Q: Which surface of the target does the binder cover?

A: The target is a bacterial DUF2218 domain-containing protein, and the binder, a nanobody, covers a mostly helical face along with neighbouring strand and loop residues. Every structure and effect described here comes from computational prediction, not measurement.

Q: These are the starting sequences, each numbered sequentially, with no antibody numbering scheme.

Target: MTLLAAHARVATPTPERYVTRLCKHFAHKVEVERDEGHGRIAFPFGTCTLDAEPDTLVMRVEGDDAEAVSRLEDVVTRHLHGFVPAGESLAVTWTAA

Nanobody: QVQLVESGGGLVQAGGSLRLSCAASGSDVDLDIAGWYRQAPGKQRELVAAIYAEGKIDYADSVKGRFTLSRDNAKNTVYLQMNSLKPEDTAVYYCNVFDYLEYWGQGTQVTVSS

The first design makes F98W and Y100W in CDR3. Phe98 rests against the target's Asp74, Val75 and Arg78, and Tyr100 against its Val30, Phe43, Pro44, Phe45 and Val75. Is the pair positive, negative or null for predicted affinity?

A: Strongly negative, most likely. Trp98 adds target His79, while Trp100 reaches target Lys29 but leaves Phe45 and Val75. The binder's Asn96 and Glu102 both lose their bonds to target Arg78, so the larger rings may displace the loop.

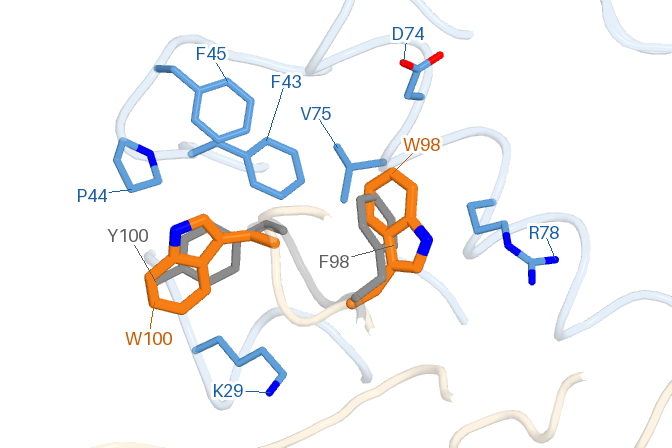
F98W and Y100W, with old side chains in gray, new ones in orange and target residues, including Phe43, Phe45 and Arg78, in blue. These views use one predicted model apiece and draw its polar contacts as dashes; a bond that most other predictions lack is treated as absent in the text.

Q: In CDR2, Lys56 hydrogen-bonds to the backbone of target His81 and Val84, and binder Asp58 also bonds to His81. Is a design with K56N and D58Y expected to outperform the start?

A: No, it is predicted to fall far short. Asn56 bonds to the target backbone at Gly82 and Val84, but Tyr58 finds no lasting partner. Binder Tyr52 also leaves His81, so releasing that histidine may be the cost.

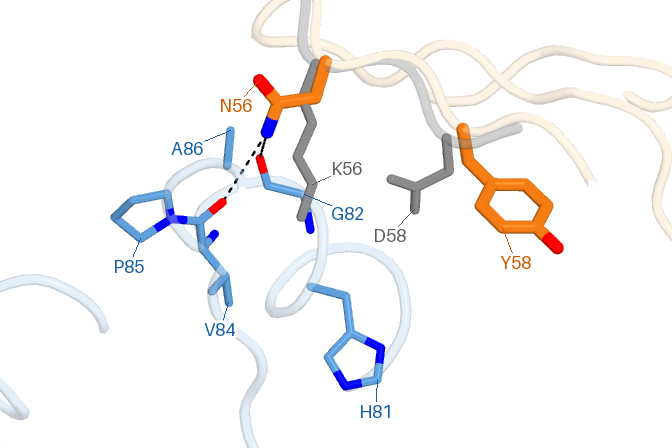
K56N and D58Y beside target His81, Gly82 and Val84.

Q: Asp32 in CDR1 lies against target His25 and forms a salt bridge with Lys29. Is binding impaired by D32M together with K56I, which replaces that backbone-bonding lysine?

A: Yes, severely, in the prediction. Met32 meets the target's His25, His79 and Phe83, while Ile56 only grazes its His81 and Val84. Neither can reproduce the old polar bonds, and hydrogen bonds from binder Asp58, Asn96 and Asp99 vanish too, which probably outweighs the added packing.

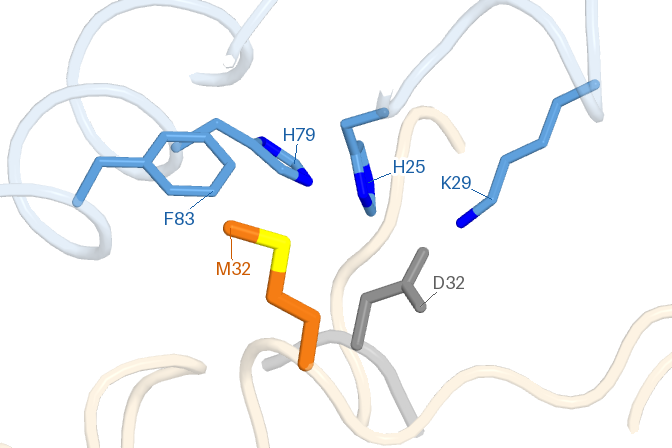
D32M among target His25, Lys29, His79 and Phe83.

Q: Binder Tyr52 sits against target His81 and Gly82. Does Y52T improve the fit when D32M again removes the bridge to target Lys29?

A: No, predicted binding worsens greatly. The nanobody has no reliable placement, so there are no new contacts to explain the result.

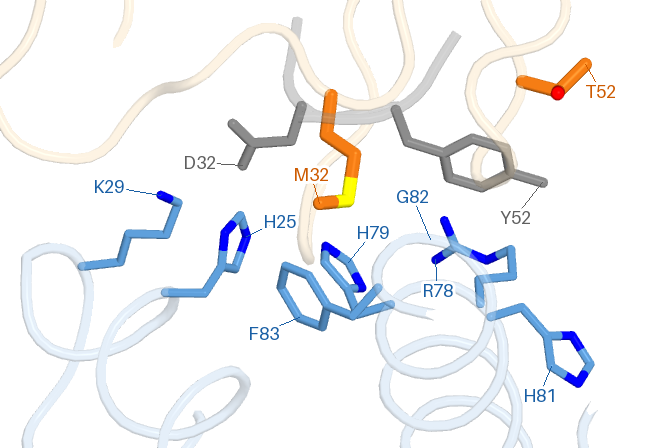
D32M and Y52T, with target His25, Lys29, His81 and Gly82.

Q: How do D32A and Y52S rate, replacing the same aspartate and tyrosine with smaller residues?

A: Null for predicted affinity, most likely, so the start remains the working design. Ala32 hardly reaches target Lys29, and binder Asp30 loses its bridge there. However, the backbone of binder Leu31 now bonds to that lysine, and Ser52 bonds to the backbone of target Gly82. These gains may offset the losses.

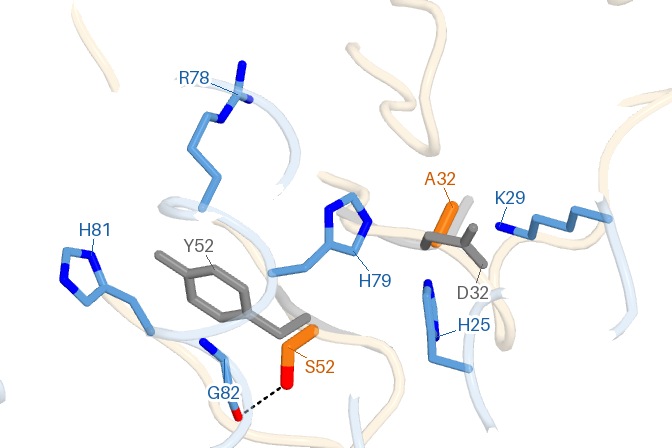
D32A and Y52S near target Lys29, His81 and Gly82.

Q: In CDR1, Leu31 has no stable target contact, while Ile33 leans on target Arg78 and His79. Do L31I and I33F beat the working design?

A: No, they are predicted to underperform. Ile31 still makes no stable contact. Phe33 leaves Arg78 and lies against the target's His25, His79, Gly82 and Phe83. Binder Asp32 loses its salt bridge, suggesting that the ring disturbs its neighbours.

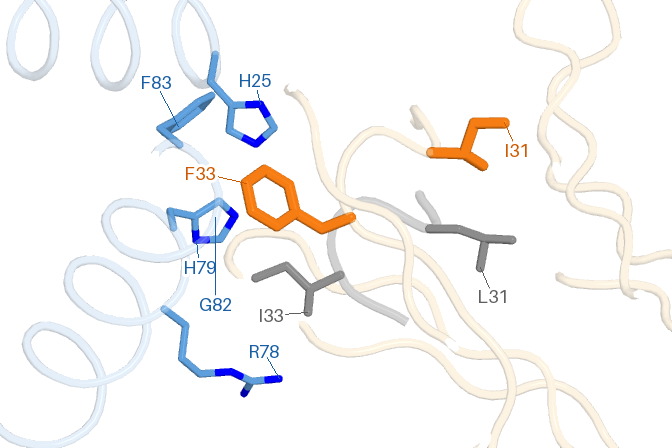
L31I and I33F, with target His25, Arg78, His79 and Phe83.

Q: Binder Asp30 pairs with target Lys29, and binder Phe98 covers the target helix at Asp74, Val75 and Arg78. Do D30W and F98Y impair binding?

A: Yes, modelled binding is weaker. Trp30 touches Lys29 but cannot pair with its charge. Tyr98 hydrogen-bonds to Asp74 and the Val75 backbone, while binder Asp99 loses its backbone bond to target His79. The new bonds apparently do not repay the lost ones.

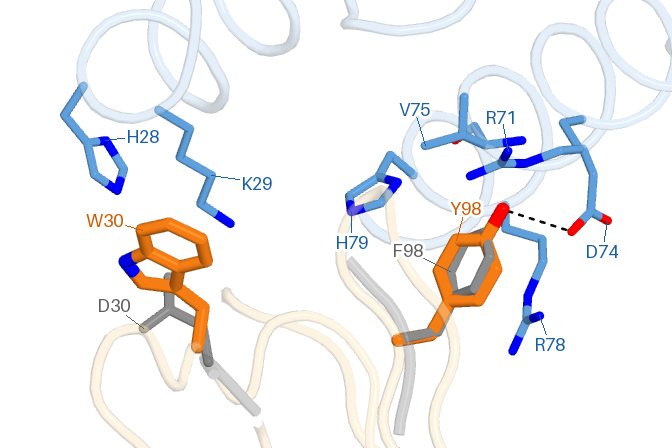
D30W and F98Y beside target Lys29, Asp74, Val75 and His79.

Q: K56S shortens the side chain that reaches the target backbone at His81 and Val84, and F98V removes the ring over target Val75. Is the fit better?

A: No, expected binding is far worse, and no dependable arrangement of the complex emerges. Trimming two contact points at once may leave too little support.

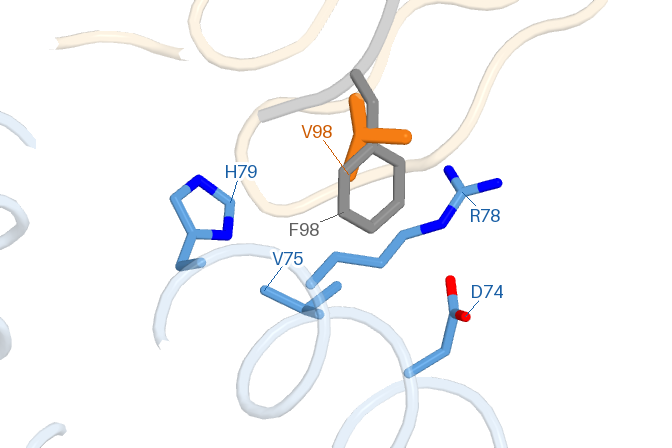
F98V, with target Asp74, Val75, Arg78 and His79.

Q: Binder Glu102 bridges to target Arg78 but lies near the like-charged Asp74. How does E102D rate alongside Y100T, which takes the ring off the target's patch around Val30 and Phe43?

A: Strongly negative, by prediction. Asp102 keeps both the bridge and the unfavorable neighbour. Thr100 bonds to target Arg71 and retains Phe43, Phe45 and Val75, but gives up Val30 and Pro44. A small polar residue probably covers this hydrophobic patch poorly.

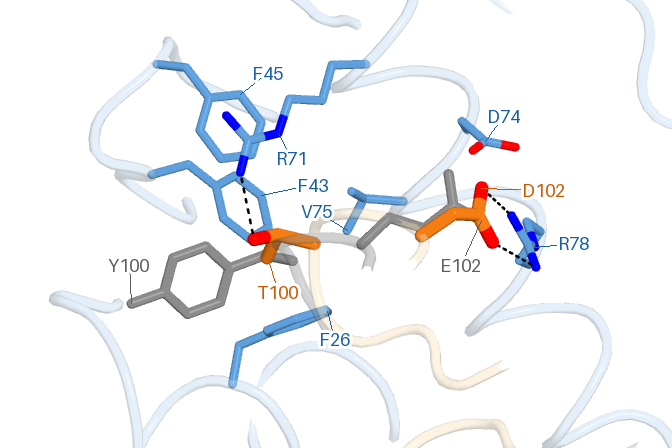
Y100T and E102D near target Phe43, Phe45, Arg71 and Arg78.

Q: F98L and Y100L replace the rings lying on the target's Val75 helix and Phe43 patch. Does this design outperform the start?

A: Yes, it is predicted to bind better, and it becomes the working design. Leu98 contacts target Val75, Arg78 and His79, and Leu100 contacts target Phe26, Lys29, Val30, Phe43 and Pro44. Binder Asp99 loses its backbone bond to His79. Leucine's branched shape may settle where flat rings cannot, as the new Phe26 contact suggests, though neither change can take the credit alone.

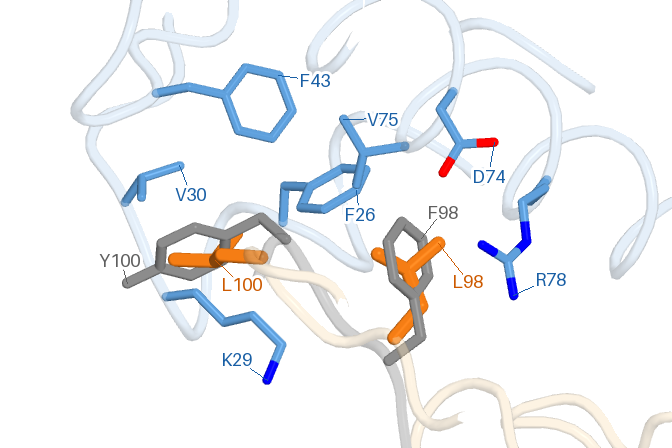
F98L and Y100L among target Phe26, Val30, Phe43, Val75 and Arg78.

Q: With the leucines in place, binder Asp32 bonds to target His25 and Lys29, and binder Asn96 to target Arg78. Is binding impaired by D32W and N96K?

A: Yes, the predicted loss is large. The complex is too uncertain to read contacts from, though a lysine near Arg78 could be repelled, and tryptophan cannot keep the salt bridge.

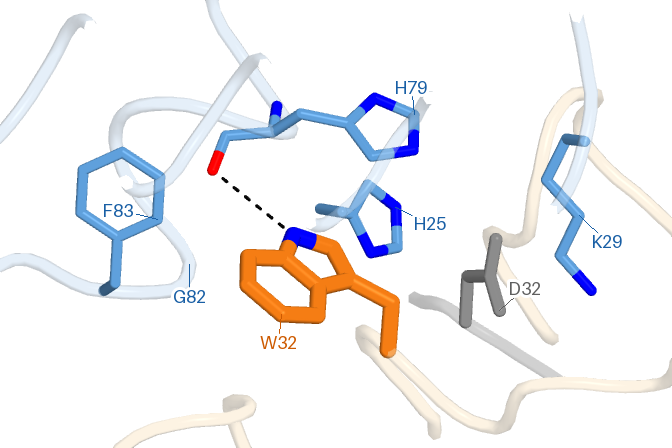
D32W, with target His25, Lys29, His79 and Phe83.

Q: Glu54 in CDR2 forms a salt bridge with target Arg21 and touches Phe83. Does E54Y improve the fit, combined with D32V at the contact with target His25 and Lys29?

A: No, computed binding worsens. Tyr54 keeps Phe83 and bonds to His25, but Val32 only brushes the target. Removing two acids that each face a positive charge is the likely cost.

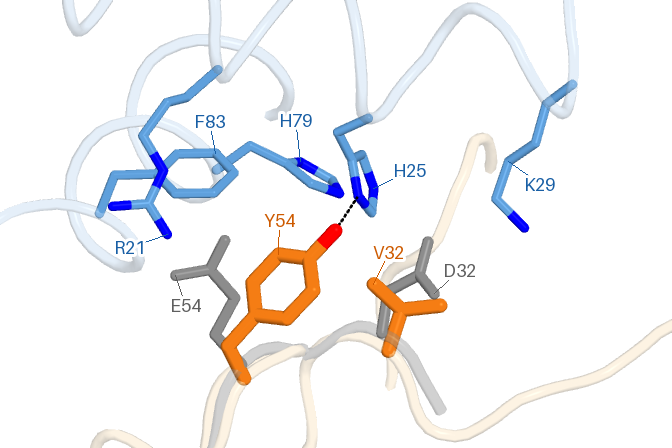
D32V and E54Y beside target Arg21, His25, Lys29 and Phe83.

Q: How would you rate D32S, at that same acid, with L98H, where leucine covers target Val75, Arg78 and His79?

A: Very negative for predicted affinity. Ser32 holds target Lys29 by a hydrogen bond in place of the salt bridge. His98 bonds to target Asp74 but leaves His79, and binder Asn96 releases Arg78. Hydrogen bonds seem a poor exchange here for charge pairing and nonpolar packing.

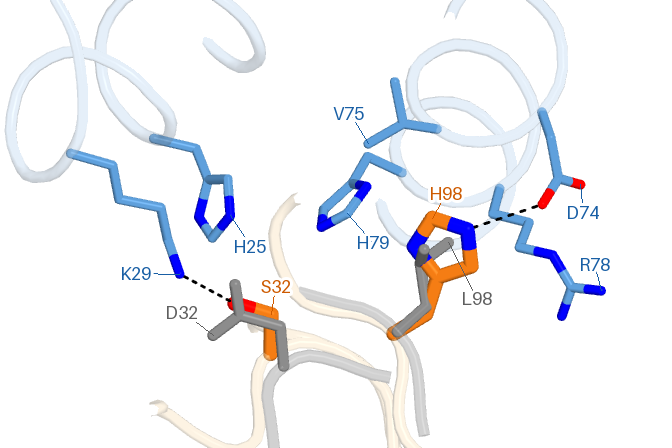
D32S and L98H near target Lys29, Asp74, Val75 and Arg78.

Q: In CDR3, Asp99 now only skims target Lys29, Val75 and His79, while Leu101 rests on target Phe45. Do D99G and L101Y outperform the working design?

A: They do in the prediction, and both are carried forward. Tyr101 keeps Phe45 and adds target Arg71, Gly99 makes little contact, and binder Asp32 gains packing and a hydrogen bond with target His79. The longer tyrosine may span more surface while glycine lets the loop relax, but their shares cannot be separated.

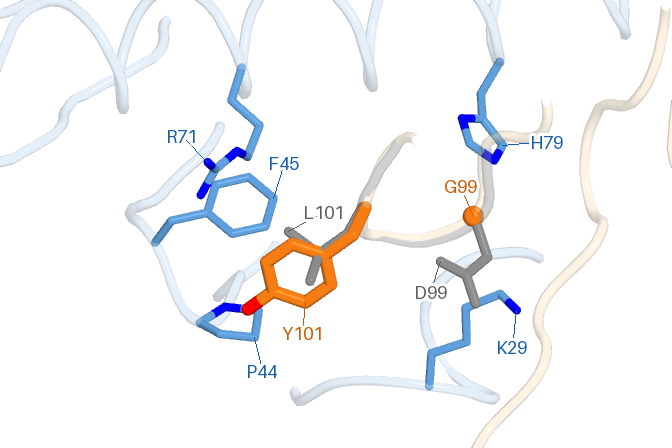
D99G and L101Y, with target Phe45, Arg71 and His79.

Q: Binder Ile33 touches target Arg78 and His79, and binder Leu100 sits in the patch containing target Phe26. Do I33D and L100Y impair binding?

A: Yes, modelled binding drops sharply. No placement is trustworthy, so it is only a guess that putting a charge at a packing position contributes.

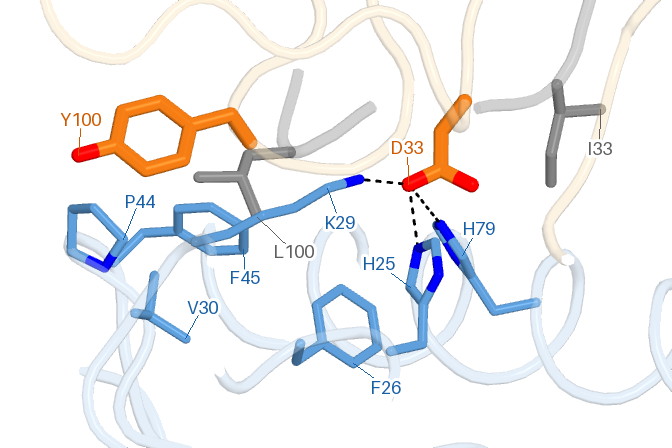
I33D and L100Y, with target Phe26, Val30, Phe45 and His79.

Q: Suppose L100Y, in that same patch, comes with E54G, which removes the side chain facing target Arg21 and Phe83. Do the surfaces match better?

A: No, predicted binding is much worse. Gly54 has no lasting contact. Tyr100 trades target Phe26 for Phe45, and binder Tyr101 shifts from target Arg71 to Pro44. Both the missing salt bridge and crowding between the adjacent tyrosines could matter.

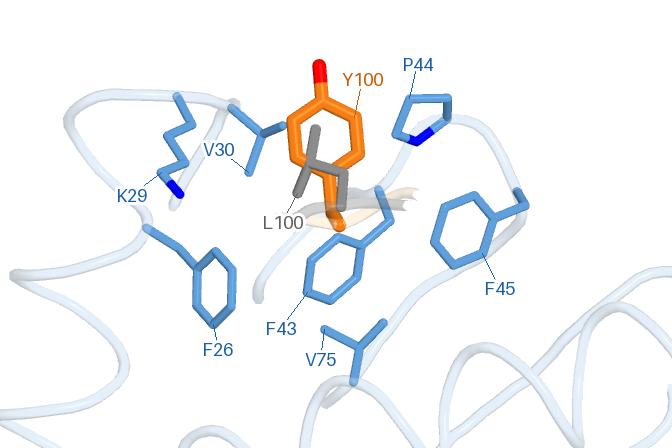
L100Y among target Phe26, Val30, Phe43, Pro44 and Phe45.

Q: Binder Asp32 now engages target His25, Lys29 and His79, and binder Leu98 still covers target Val75, Arg78 and His79. Are D32A and L98I positive, negative or null?

A: Most likely a large negative for computed affinity. Ala32 scarcely meets the histidines, Ile98 retains only Arg78, and binder Asp30 loses its bridge to Lys29. Alanine is tolerated in the earlier design with Y52S, so its cost may depend on its surroundings, or isoleucine's branching near the backbone may fit badly.

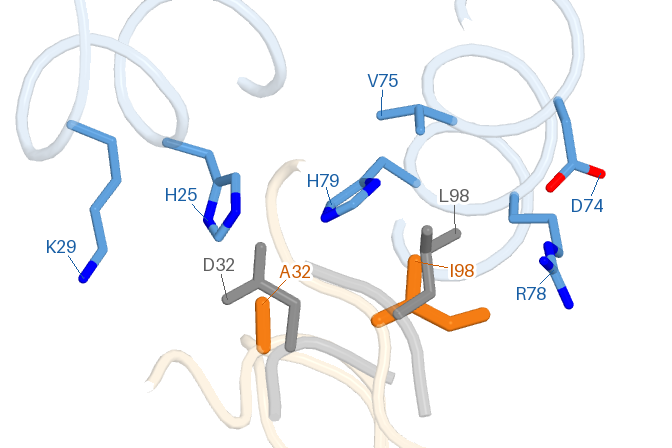
D32A and L98I beside target His25, Lys29, Val75, Arg78 and His79.

Q: Ala53 in CDR2 only just reaches target His25, and binder Leu31 has no regular target partner. Does a design with L31I and A53P outperform the working design?

A: Yes, it is predicted to bind better, and both changes stay. Pro53 settles against His25, and binder Asp30 adds packing on target Lys29. Proline may fill a small gap and stiffen the loop. Ile31 has no stable target contact, although an indirect contribution remains possible.

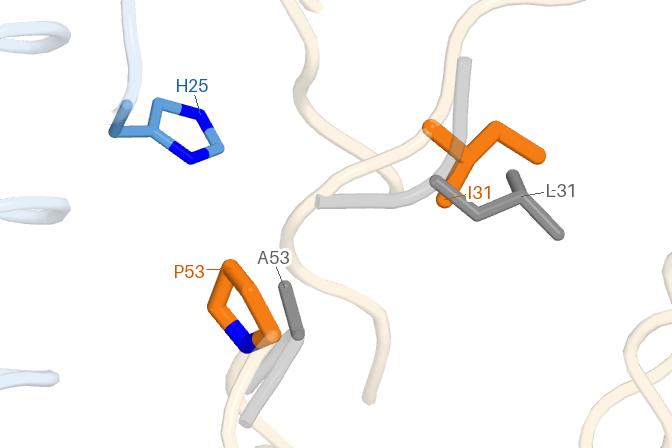
L31I and A53P, with target His25.

Q: Which design is best overall?

A: The one carrying L31I, A53P, F98L, D99G, Y100L and L101Y. It is predicted to bind far better than the start, and its interface is modelled with confidence.

Its sequence is: QVQLVESGGGLVQAGGSLRLSCAASGSDVDIDIAGWYRQAPGKQRELVAAIYPEGKIDYADSVKGRFTLSRDNAKNTVYLQMNSLKPEDTAVYYCNVLGLYEYWGQGTQVTVSS

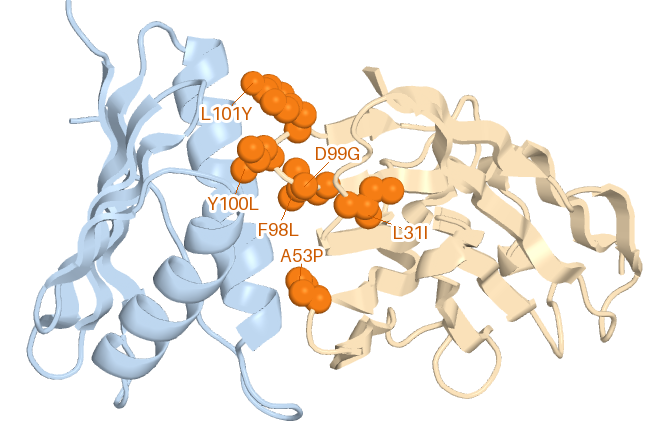
The whole final complex, with the target in pale blue, the binder in pale orange and side chains that differ from the start as orange spheres.

Q: What does this target want from a binder?

A: The predictions favor medium-sized hydrophobic side chains in CDR3: Leu98 against the target's Val75, Arg78 and His79, and Leu100 in its patch around Phe26, Val30 and Phe43. Beside them they favor Gly99 paired with Tyr101, which spans target Phe45 and Arg71. In the other loops, Ile33 packs against target Arg78 and His79, Tyr52 against target His81 and Gly82, and Pro53 against target His25.

Around that packing, they favor matched polar partners. The binder's Asp30 and Asp32 pair with target Lys29, its Glu54 with target Arg21, and its Asn96 and Glu102 with target Arg78. Its Lys56 reaches the target backbone at His81 and Val84.

Designs fare worse in the predictions with tryptophans at binder positions 98 and 100, a small polar residue at 100, a return to tyrosine there, or a replacement for Ile33 or Lys56. Removing the salt-bridging acids usually goes badly too, even when new contacts appear. Because every design changes two residues, these preferences are firmest for the combinations described.